# Designing a nanobody against a putative antitoxin from Taylorella asinigenitalis

Target sequence: MSKFAKYRRFDMSDFIETEEDVVDYLNNALNENDVSFLAHALGVIAKSKGMTEISKKSGLSREALYKALREGAEPRFSTIASVLSALGFKISLNRVS

Starting nanobody, numbered sequentially like the target: QVQLQESGGGLVQAGGSLRLSCAASRSGFSIYILNWYRQPPGMQRELVATIGFTGKTYYADSVKGRFTISRDRARNTVYLQMNSLKPEDTGVYYCNAYRELVFEGKYLDYWGQGTQVTVSS

Here is the predicted structure of the unmutated complex.
């Protein structure tokens, strides 16, 4: 039925296929200037890459990752940095001129 | 809570054009999947166009080549440019924004109130 008649609703993963897509998504979330949106975006990416692998690489338990990246979370920067590093990203600053 | 407000609907003759706009009332818009749906008279609501947060687009076959979805991130607005309109395009057009609640298997889902598009022959 029914919720979309004949058309399926797209999943977030339908739009995250390449590393460029990952970077774009994370930057879109960062531009919202709200850490909870960044946590959400990290959660989407971490789930797609595999929570067990991210847990291993970040040094955070799976439970800690779920808590830090669930809807409405405001994780510590150290947690954000650990997850980004586990995903293969480095944090850098660009001057806005 | 995201509040969505459509505008730009109206009465237009077949072959004409309209541009629908949907403005969001708060931040976070950039991480949502954005859609236009329509409900023809007496029929179920149907998907018309989708734009992802990376800018990828998808269209229903019935509108492909005639309609264009786009977004302006700075203004938190999504557009539907509708060209070569046909009477079959008549209906209430709804803006929709949604995303997955990643670890809950649910969606966060917002709908506008709709804007009427009537295409006369």
């Amino acid at each position: 039925m029914s919720k979309f008649a004949k058309y399926r609703r797209f999943d977030m993963s339908d739009f995250i296929e390449t590393e460029e897509d990952v970077v774009d998504y994370l930057n879109n979330a960062l531009n919202e200037n709200d850490v909870s949106f960044l946590a959400h975006a990290l959660g989407v990416i971490a789930k797609s890459k595999g929570m067990t692998e991210i847990s291993k690489k970040s040094g955070l338990s799976r439970e800690a990752l779920y808590k830090a990246l669930r809807e409405g979370a405001e994780p510590r920067f150290s947690t954000i940095a650990s997850v980004l590093s586990a995903l293969g990203f480095k944090i850098s600053l660009n001057r806005v001129s | 809570q995201v509040q969505l407000q459509e505008s730009g609907g109206g009465l237009v003759q077949a072959g004409g054009s309209l541009r629908l706009s949907c403005a969001a009332s708060r931040s976070g818009f950039s991480i949502y999947i954005l859609n236009w749906y329509r409900q023809p008279p007496g029929m179920q609501r149907e998907l018309v166009a989708t734009i992802g947060f990376t800018g990828k687009t998808y269209y229903a076959d019935s509108v492909k080549g005639r309609f264009t979805i786009s977004r302006d991130r700075a203004r938190n607005t999504v557009y539907l440019q509708m060209n070569s309109l046909k009477p079959e395009d008549t209906g209430v057009y709804y803006c929709n924004a949604y995303r997955e609640l990643v670890f809950e298997g649910k969606y966060l889902d917002y709908w506008g109130q709709g804007t009427q598009v009537t295409v006369s022959s």

All structures here are computed, and each sequence change is judged from a prediction of the interface, not from a measurement.

## The binder's CDR1 edge and CDR3 tip

Problem: The starting nanobody is our template, the design to beat. Its Ile31 rests on target Tyr25, Ala29, Phe37 and His40, and its Phe103 on target Gly43, Met51, Tyr66, Leu69 and Arg70. Is the Ile31Tyr, Phe103His variant predicted to bind worse?

Solution: Yes, far worse. No reliable pose emerges, so the contacts offer no explanation and neither swap can be singled out.

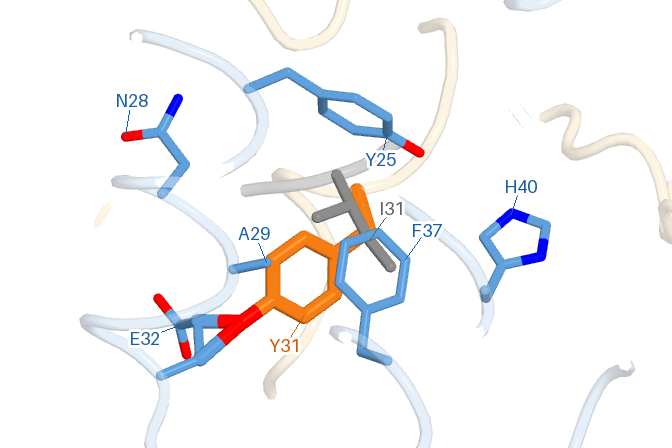
Ile31Tyr near target Tyr25, Phe37 and His40, with the old side chain gray, the new one orange and target residues blue. Here and below, any dashes link polar atoms that lie close in one sampled model; the text follows the consensus of the predictions, so the two can differ.

Problem: Binder Ser27 in CDR1 only grazes target Glu32 and Phe37, and Asn96 in CDR3 has no lasting partner. Would you expect Ser27His with Asn96Thr to destabilise the complex?

Solution: No, predicted stability stays about the same. Both replacements remain peripheral, so probably little is at stake.

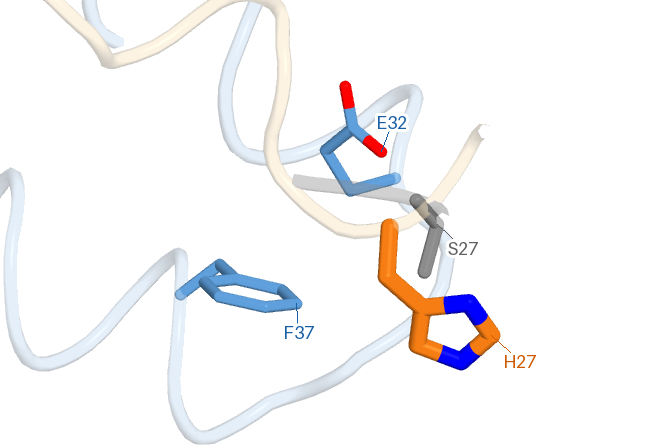
Ser27His beside target Glu32 and Phe37.

Problem: In CDR3, Val102 lies against target Gly43, Val44 and Lys47, while Tyr107 hydrogen-bonds to target Asp11. Which should bind more tightly, the Val102Tyr, Tyr107Trp variant or the template?

Solution: Neither; they look equivalent in the prediction. Tyr102 covers target Met12, Val44 and Lys47 and bonds to the Ser13 backbone. Trp107 gives up its hydrogen bond to lean on target Phe4 and Arg8. Gains and losses may cancel, and the template stays.

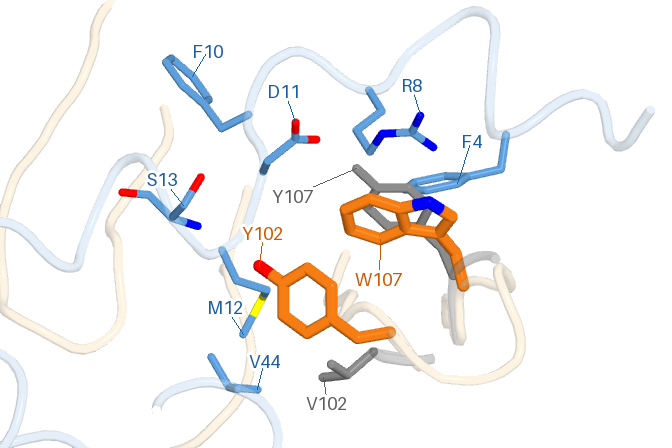
Val102Tyr and Tyr107Trp among target Phe4, Arg8, Met12, Ser13 and Val44.

Problem: Binder Gly28 and Ser30 both hydrogen-bond to target Glu32. Pick the word for predicted binding after Gly28Ala and Ser30Pro: stronger or weaker?

Solution: Weaker. Ala28 has no steady contact, and Pro30 merely rests against target Asn28 and Glu32. Proline has neither a hydroxyl nor a backbone NH to offer a carboxylate, which may account for part of the loss.

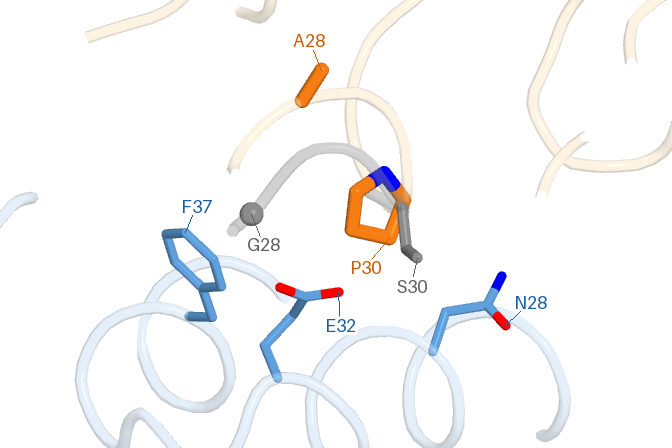
Gly28Ala and Ser30Pro near target Asn28, Glu32 and Phe37.

Problem: Return to binder Ile31, on the patch around target Tyr25 and Phe37, and to the unengaged Asn96. Assess whether Ile31His with Asn96Gln damages predicted binding.

Solution: It doesn't; predicted binding holds steady. His31 still touches both target rings and hydrogen-bonds to Tyr25, perhaps offsetting lost CDR1 backbone bonds to target Glu32. Gln96 only brushes target Tyr7 and Arg8.

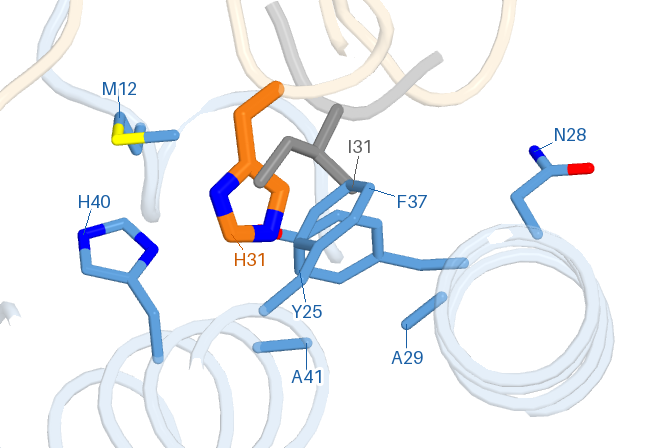
Ile31His beside target Tyr25, Phe37 and His40.

Problem: Binder Ile31 meets the target's Tyr25 patch, and Phe103 its largely hydrophobic Met51, Tyr66 and Leu69 site. Is the Ile31Leu, Phe103Asp variant a worse binder in the model?

Solution: No, it is about equivalent. Leu31 packs much as isoleucine does, but Asp103 hardly reaches the target. Binder Val102 moves onto target Tyr66 and Arg70, possibly compensating for the missing ring. The template is still the starting design.

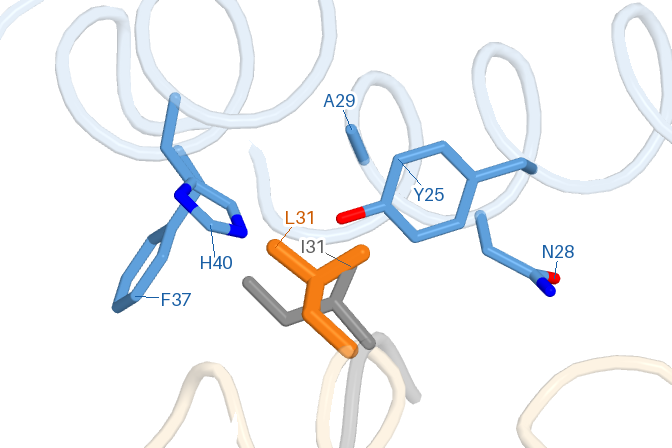
Ile31Leu against target Tyr25, Asn28, Ala29 and Phe37.

## Around target Glu71

Problem: Gly52 in CDR2 scarcely meets target Phe15, and Leu101 in CDR3 leans on target Glu71. Would you expect Gly52Ser with Leu101Ile to destabilise the complex?

Solution: No, the complex is predicted to be more stable, and both swaps enter the template. Ser52 now packs against target Phe15, while Ile101 keeps the Glu71 contact. A small side chain may fill a gap left by glycine, though either swap could be responsible.

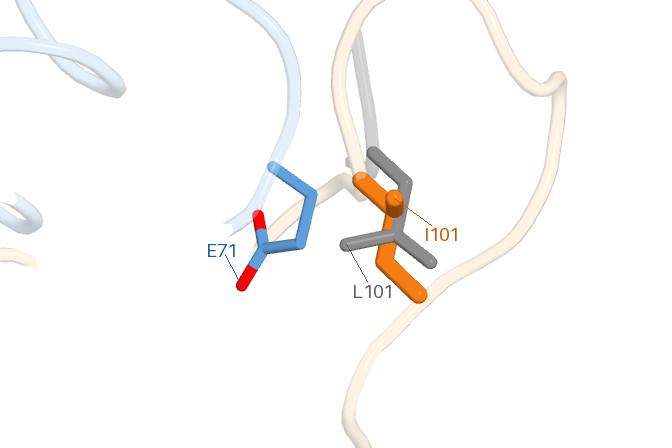
Leu101Ile beside target Glu71.

Problem: Binder Arg99 touches target Met12, hydrogen-bonds to His40 and forms a salt bridge with Glu71. Binder Tyr107 bonds to target Asp11. Which should bind more tightly, the Arg99Gln, Tyr107His variant or the template?

Solution: The template, by prediction. Gln99 retains only a hydrogen bond to target Glu71, and His107 settles on target Arg9 instead of Asp11. Losing arginine's charge and reach is a plausible cost.

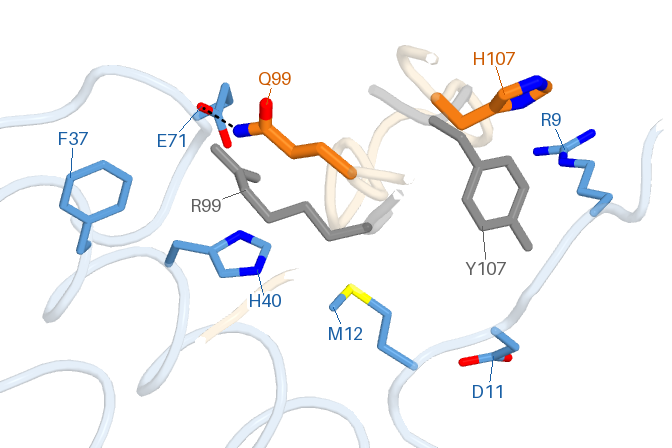
Arg99Gln and Tyr107His near target Arg9, Asp11, His40 and Glu71.

Problem: Binder Arg99 pairs with target Glu71, and Val102 sits on target Gly43 and Val44. With Arg99Glu and Val102Glu, is predicted binding stronger or weaker?

Solution: Much weaker, with no dependable pose. We can only infer why: one new carboxylate would face the acidic Glu71, and the other a nonpolar surface.

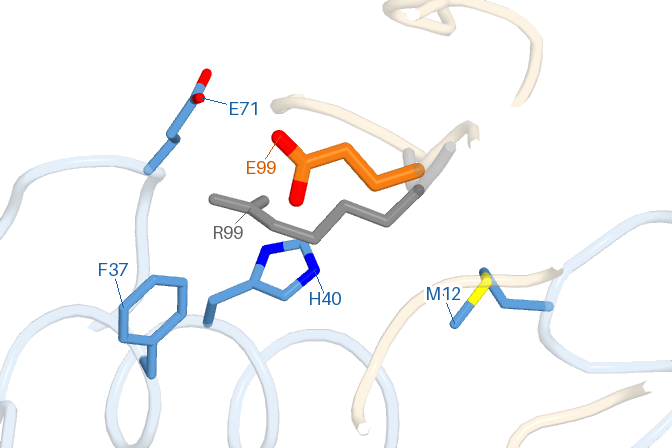
Arg99Glu near target Met12, Phe37, His40 and Glu71.

## The target's Phe37 edge and Met12 patch

Problem: Binder Ile31 touches target Tyr25, Asn28, Ala29, Phe37 and His40. Phe53 in CDR2 covers target Met12, Phe15, Ile16 and Tyr25, with a backbone bond to Asn28. Assess whether Ile31Lys with Phe53Thr damages predicted binding.

Solution: It doesn't; predicted binding improves, and both swaps are carried forward. Lys31 lies along target Glu32 and Phe37 and forms a salt bridge with Asp34. Thr53 keeps the Met12 contact and the Asn28 bond. Lysine's carbon chain and charged tip seem suited to an aromatic ring flanked by acids, but the swaps share the credit.

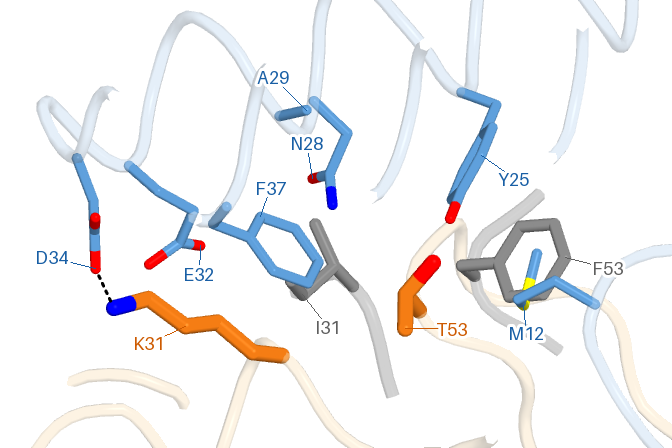
Ile31Lys and Phe53Thr with target Met12, Asn28, Glu32, Asp34 and Phe37.

Problem: Binder Lys31 now pairs with target Asp34, and Val102 rests on target His40 and Val44. Is the Lys31Pro, Val102Gly variant predicted to be worse?

Solution: Yes, far worse. Pro31 touches only target Phe37, and Gly102 just skims His40. Removing a salt bridge and nonpolar packing together probably weakens both loops' hold.

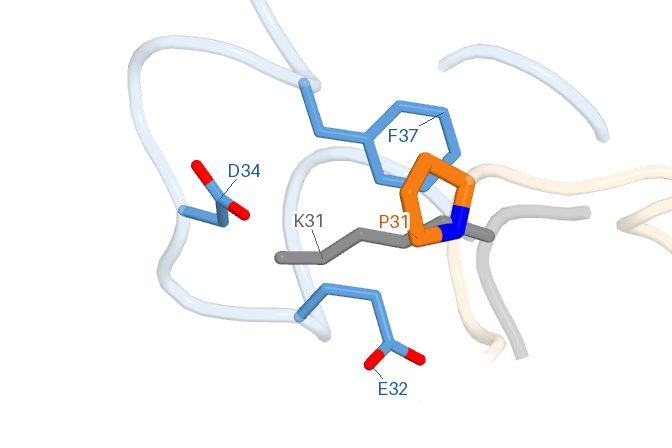
Lys31Pro near target Glu32, Asp34 and Phe37.

Problem: Thr50 in CDR2 sits against target Phe10 and Phe15, and Ile101 in CDR3 against target Glu71. Would you expect Thr50Tyr with Ile101Leu to destabilise the complex?

Solution: Yes, the predicted loss is large. Both replacements keep the same partners, so their own contacts don't explain it. Binder Lys31 does lose its packing on target Glu32 and Asp34, suggesting that the bulky tyrosine may disturb the wider fit.

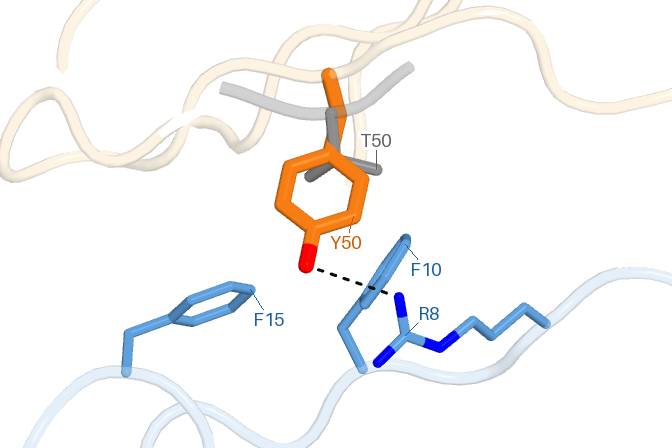
Thr50Tyr beside target Arg8, Phe10 and Phe15.

Problem: Ile33 in CDR1 touches target Asp11 and Met12, while binder Phe103 meets target Gly43, Lys47, Met51, Tyr66 and Leu69. Which should bind more tightly, the Ile33Tyr, Phe103Tyr variant or the template?

Solution: The template, by a wide predicted margin. Tyr33 spreads over target Phe10, Met12 and Phe15, and the two tyrosines bond to the target backbone at Met12 and Gly43, respectively. Yet binder Ser52 and Thr53 lose Met12. Crowding may outweigh the new hydrogen bonds.

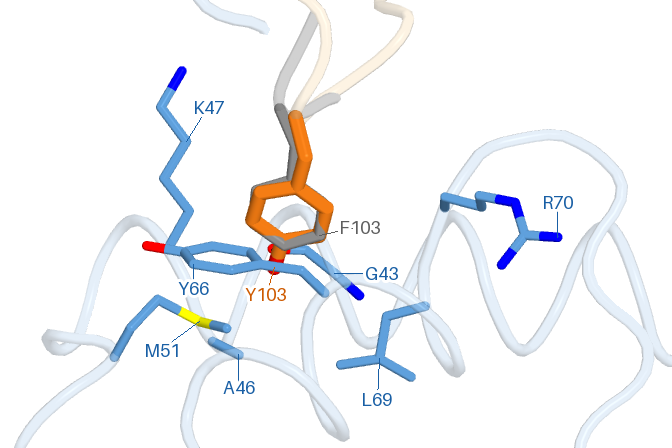
Phe103Tyr among target Gly43, Met51, Tyr66 and Leu69.

Problem: Binder Lys31 contacts target Glu32, Asp34 and Phe37, and Tyr58 in CDR2 rests on target Phe10. With Lys31Arg and Tyr58Lys, is predicted binding stronger or weaker?

Solution: Neither; it is about equal, so the template stands. Arg31 preserves the Asp34 salt bridge and Phe37 contact, and Lys58 lies across target Phe10 and Phe15. Both appear able to do their predecessors' jobs.

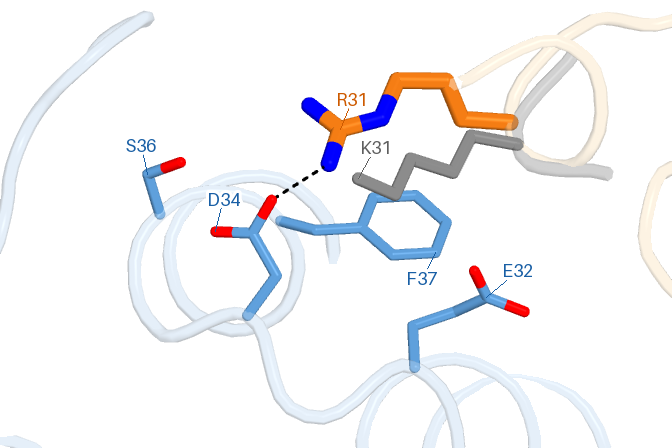
Lys31Arg near target Glu32, Asp34 and Phe37.

## CDR2 and the flanking loops

Problem: Binder Ser52 tucks against target Met12 and Phe15, while Glu100 in CDR3 sits near the like-charged target Asp11. Assess whether Ser52Tyr with Glu100Thr damages predicted binding.

Solution: It does; predicted binding suffers badly and the pose shifts. Tyr52 keeps target Phe15 and bonds to Arg8, but binder Ile33 loses target Asp11 and Met12. Thr100 makes only glancing contacts. The ring is probably too large here, outweighing any relief of charge repulsion.

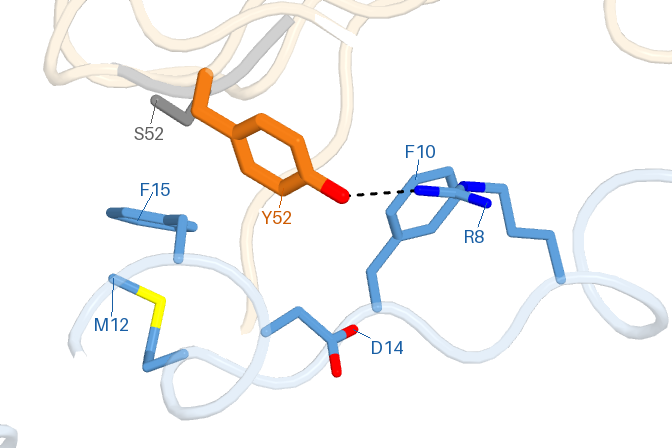
Ser52Tyr among target Arg8, Phe10, Met12 and Phe15.

Problem: Phe29 in CDR1 has no persistent target contact, and binder Tyr58 touches target Phe10. Is the Phe29Ile, Tyr58Lys variant predicted to bind worse?

Solution: No, it comes out better, and both swaps join the template. Lys58 spans target Phe10 and Phe15, while Ile29 stays unengaged. Since Tyr58Lys brought no gain alongside Lys31Arg, Ile29 may help indirectly by shaping its loop, but the contacts don't settle this.

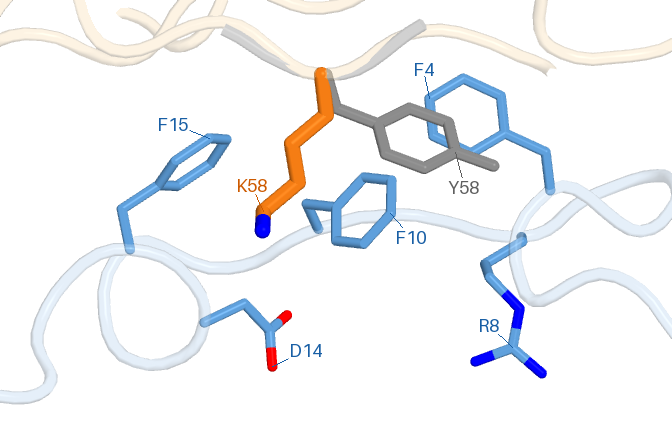
Tyr58Lys beside target Phe10 and Phe15.

Problem: Binder Thr53 touches target Met12 and bonds through its backbone to Asn28. Leu108 in CDR3 only grazes target Glu71. Would you expect Thr53Ala with Leu108Lys to destabilise the complex?

Solution: Yes, predicted stability falls. Ala53 keeps Met12 but loses the Asn28 bond, and Lys108 forms no salt bridge with Glu71. Binder Lys31 also parts from target Asp34, so lost polar anchors are a likely cause.

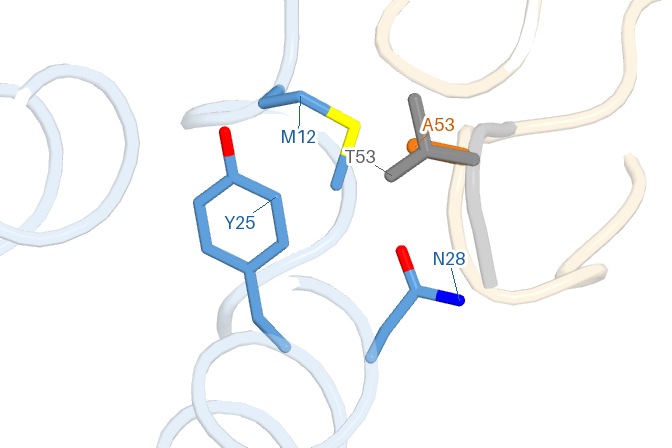
Thr53Ala near target Met12, Tyr25 and Asn28.

Problem: Binder Arg99 rests on target Phe37 and His40 and pairs with Glu71. Binder Phe103 occupies the target's Gly43, Met51, Tyr66 and Leu69 site. Which should bind more tightly, the Arg99Leu, Phe103Met variant or the template?

Solution: The prediction favors the template. Met103 keeps the ring's partners and adds target Lys47 and Arg70, but Leu99 retains only His40. Binder Lys31 leaves target Asp34 for Glu71, suggesting that the missing positive charge matters.

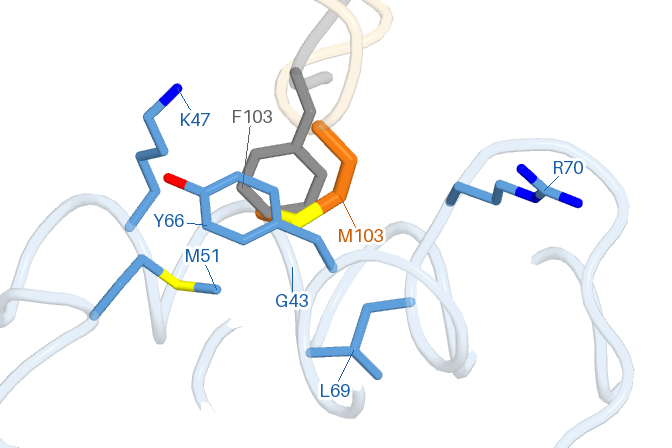
Phe103Met among target Gly43, Lys47, Met51, Tyr66, Leu69 and Arg70.

## The whole interface

The best design carries Phe29Ile, Ile31Lys, Gly52Ser, Phe53Thr, Tyr58Lys and Leu101Ile. Its modelled interface is confident, and it is predicted to bind far better than the start.

Final sequence: QVQLQESGGGLVQAGGSLRLSCAASRSGISKYILNWYRQPPGMQRELVATISTTGKTKYADSVKGRFTISRDRARNTVYLQMNSLKPEDTGVYYCNAYREIVFEGKYLDYWGQGTQVTVSS

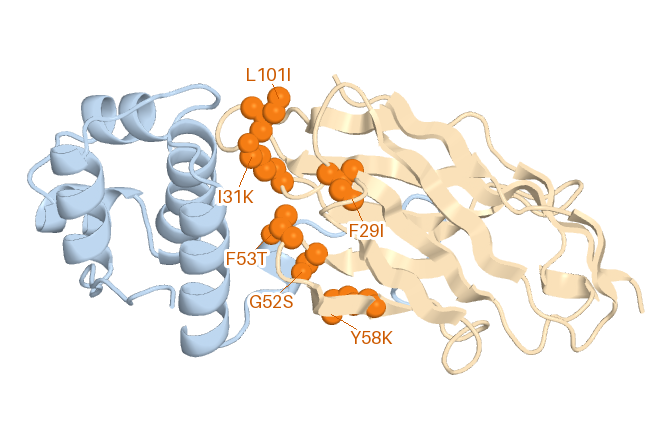
The final complex, with the target pale blue, the binder pale orange and the changed side chains as orange spheres.

So what does this target want? Because the swaps come in pairs, single-position lessons remain inferences. The predictions favor positive charges facing its acids: lysine or arginine at binder position 31 for target Asp34, and arginine at 99 for target Glu71. Every variant that replaces Arg99 fares worse. Salt bridges from binder Lys56, Arg73, Glu100 and Asp109 to target Asp21, Glu32, Lys47 and Arg9, respectively, complete the final charge pattern.

Over target Phe10, Met12 and Phe15, the predictions favor compact side chains, namely binder Ile33, Thr50, Ser52 and Thr53, with Lys58 alongside. At the CDR3 tip, they favor a side chain at 102 that can pack on target Val44, as valine and tyrosine do. Phe103 suits the target's Met51, Tyr66 and Leu69 site, although one variant manages without it.

The swaps to avoid, on these predictions, are tyrosine at binder positions 33, 50 or 52, proline at 30 or 31, glycine or glutamate at 102, and anything that removes the positive charge at 99.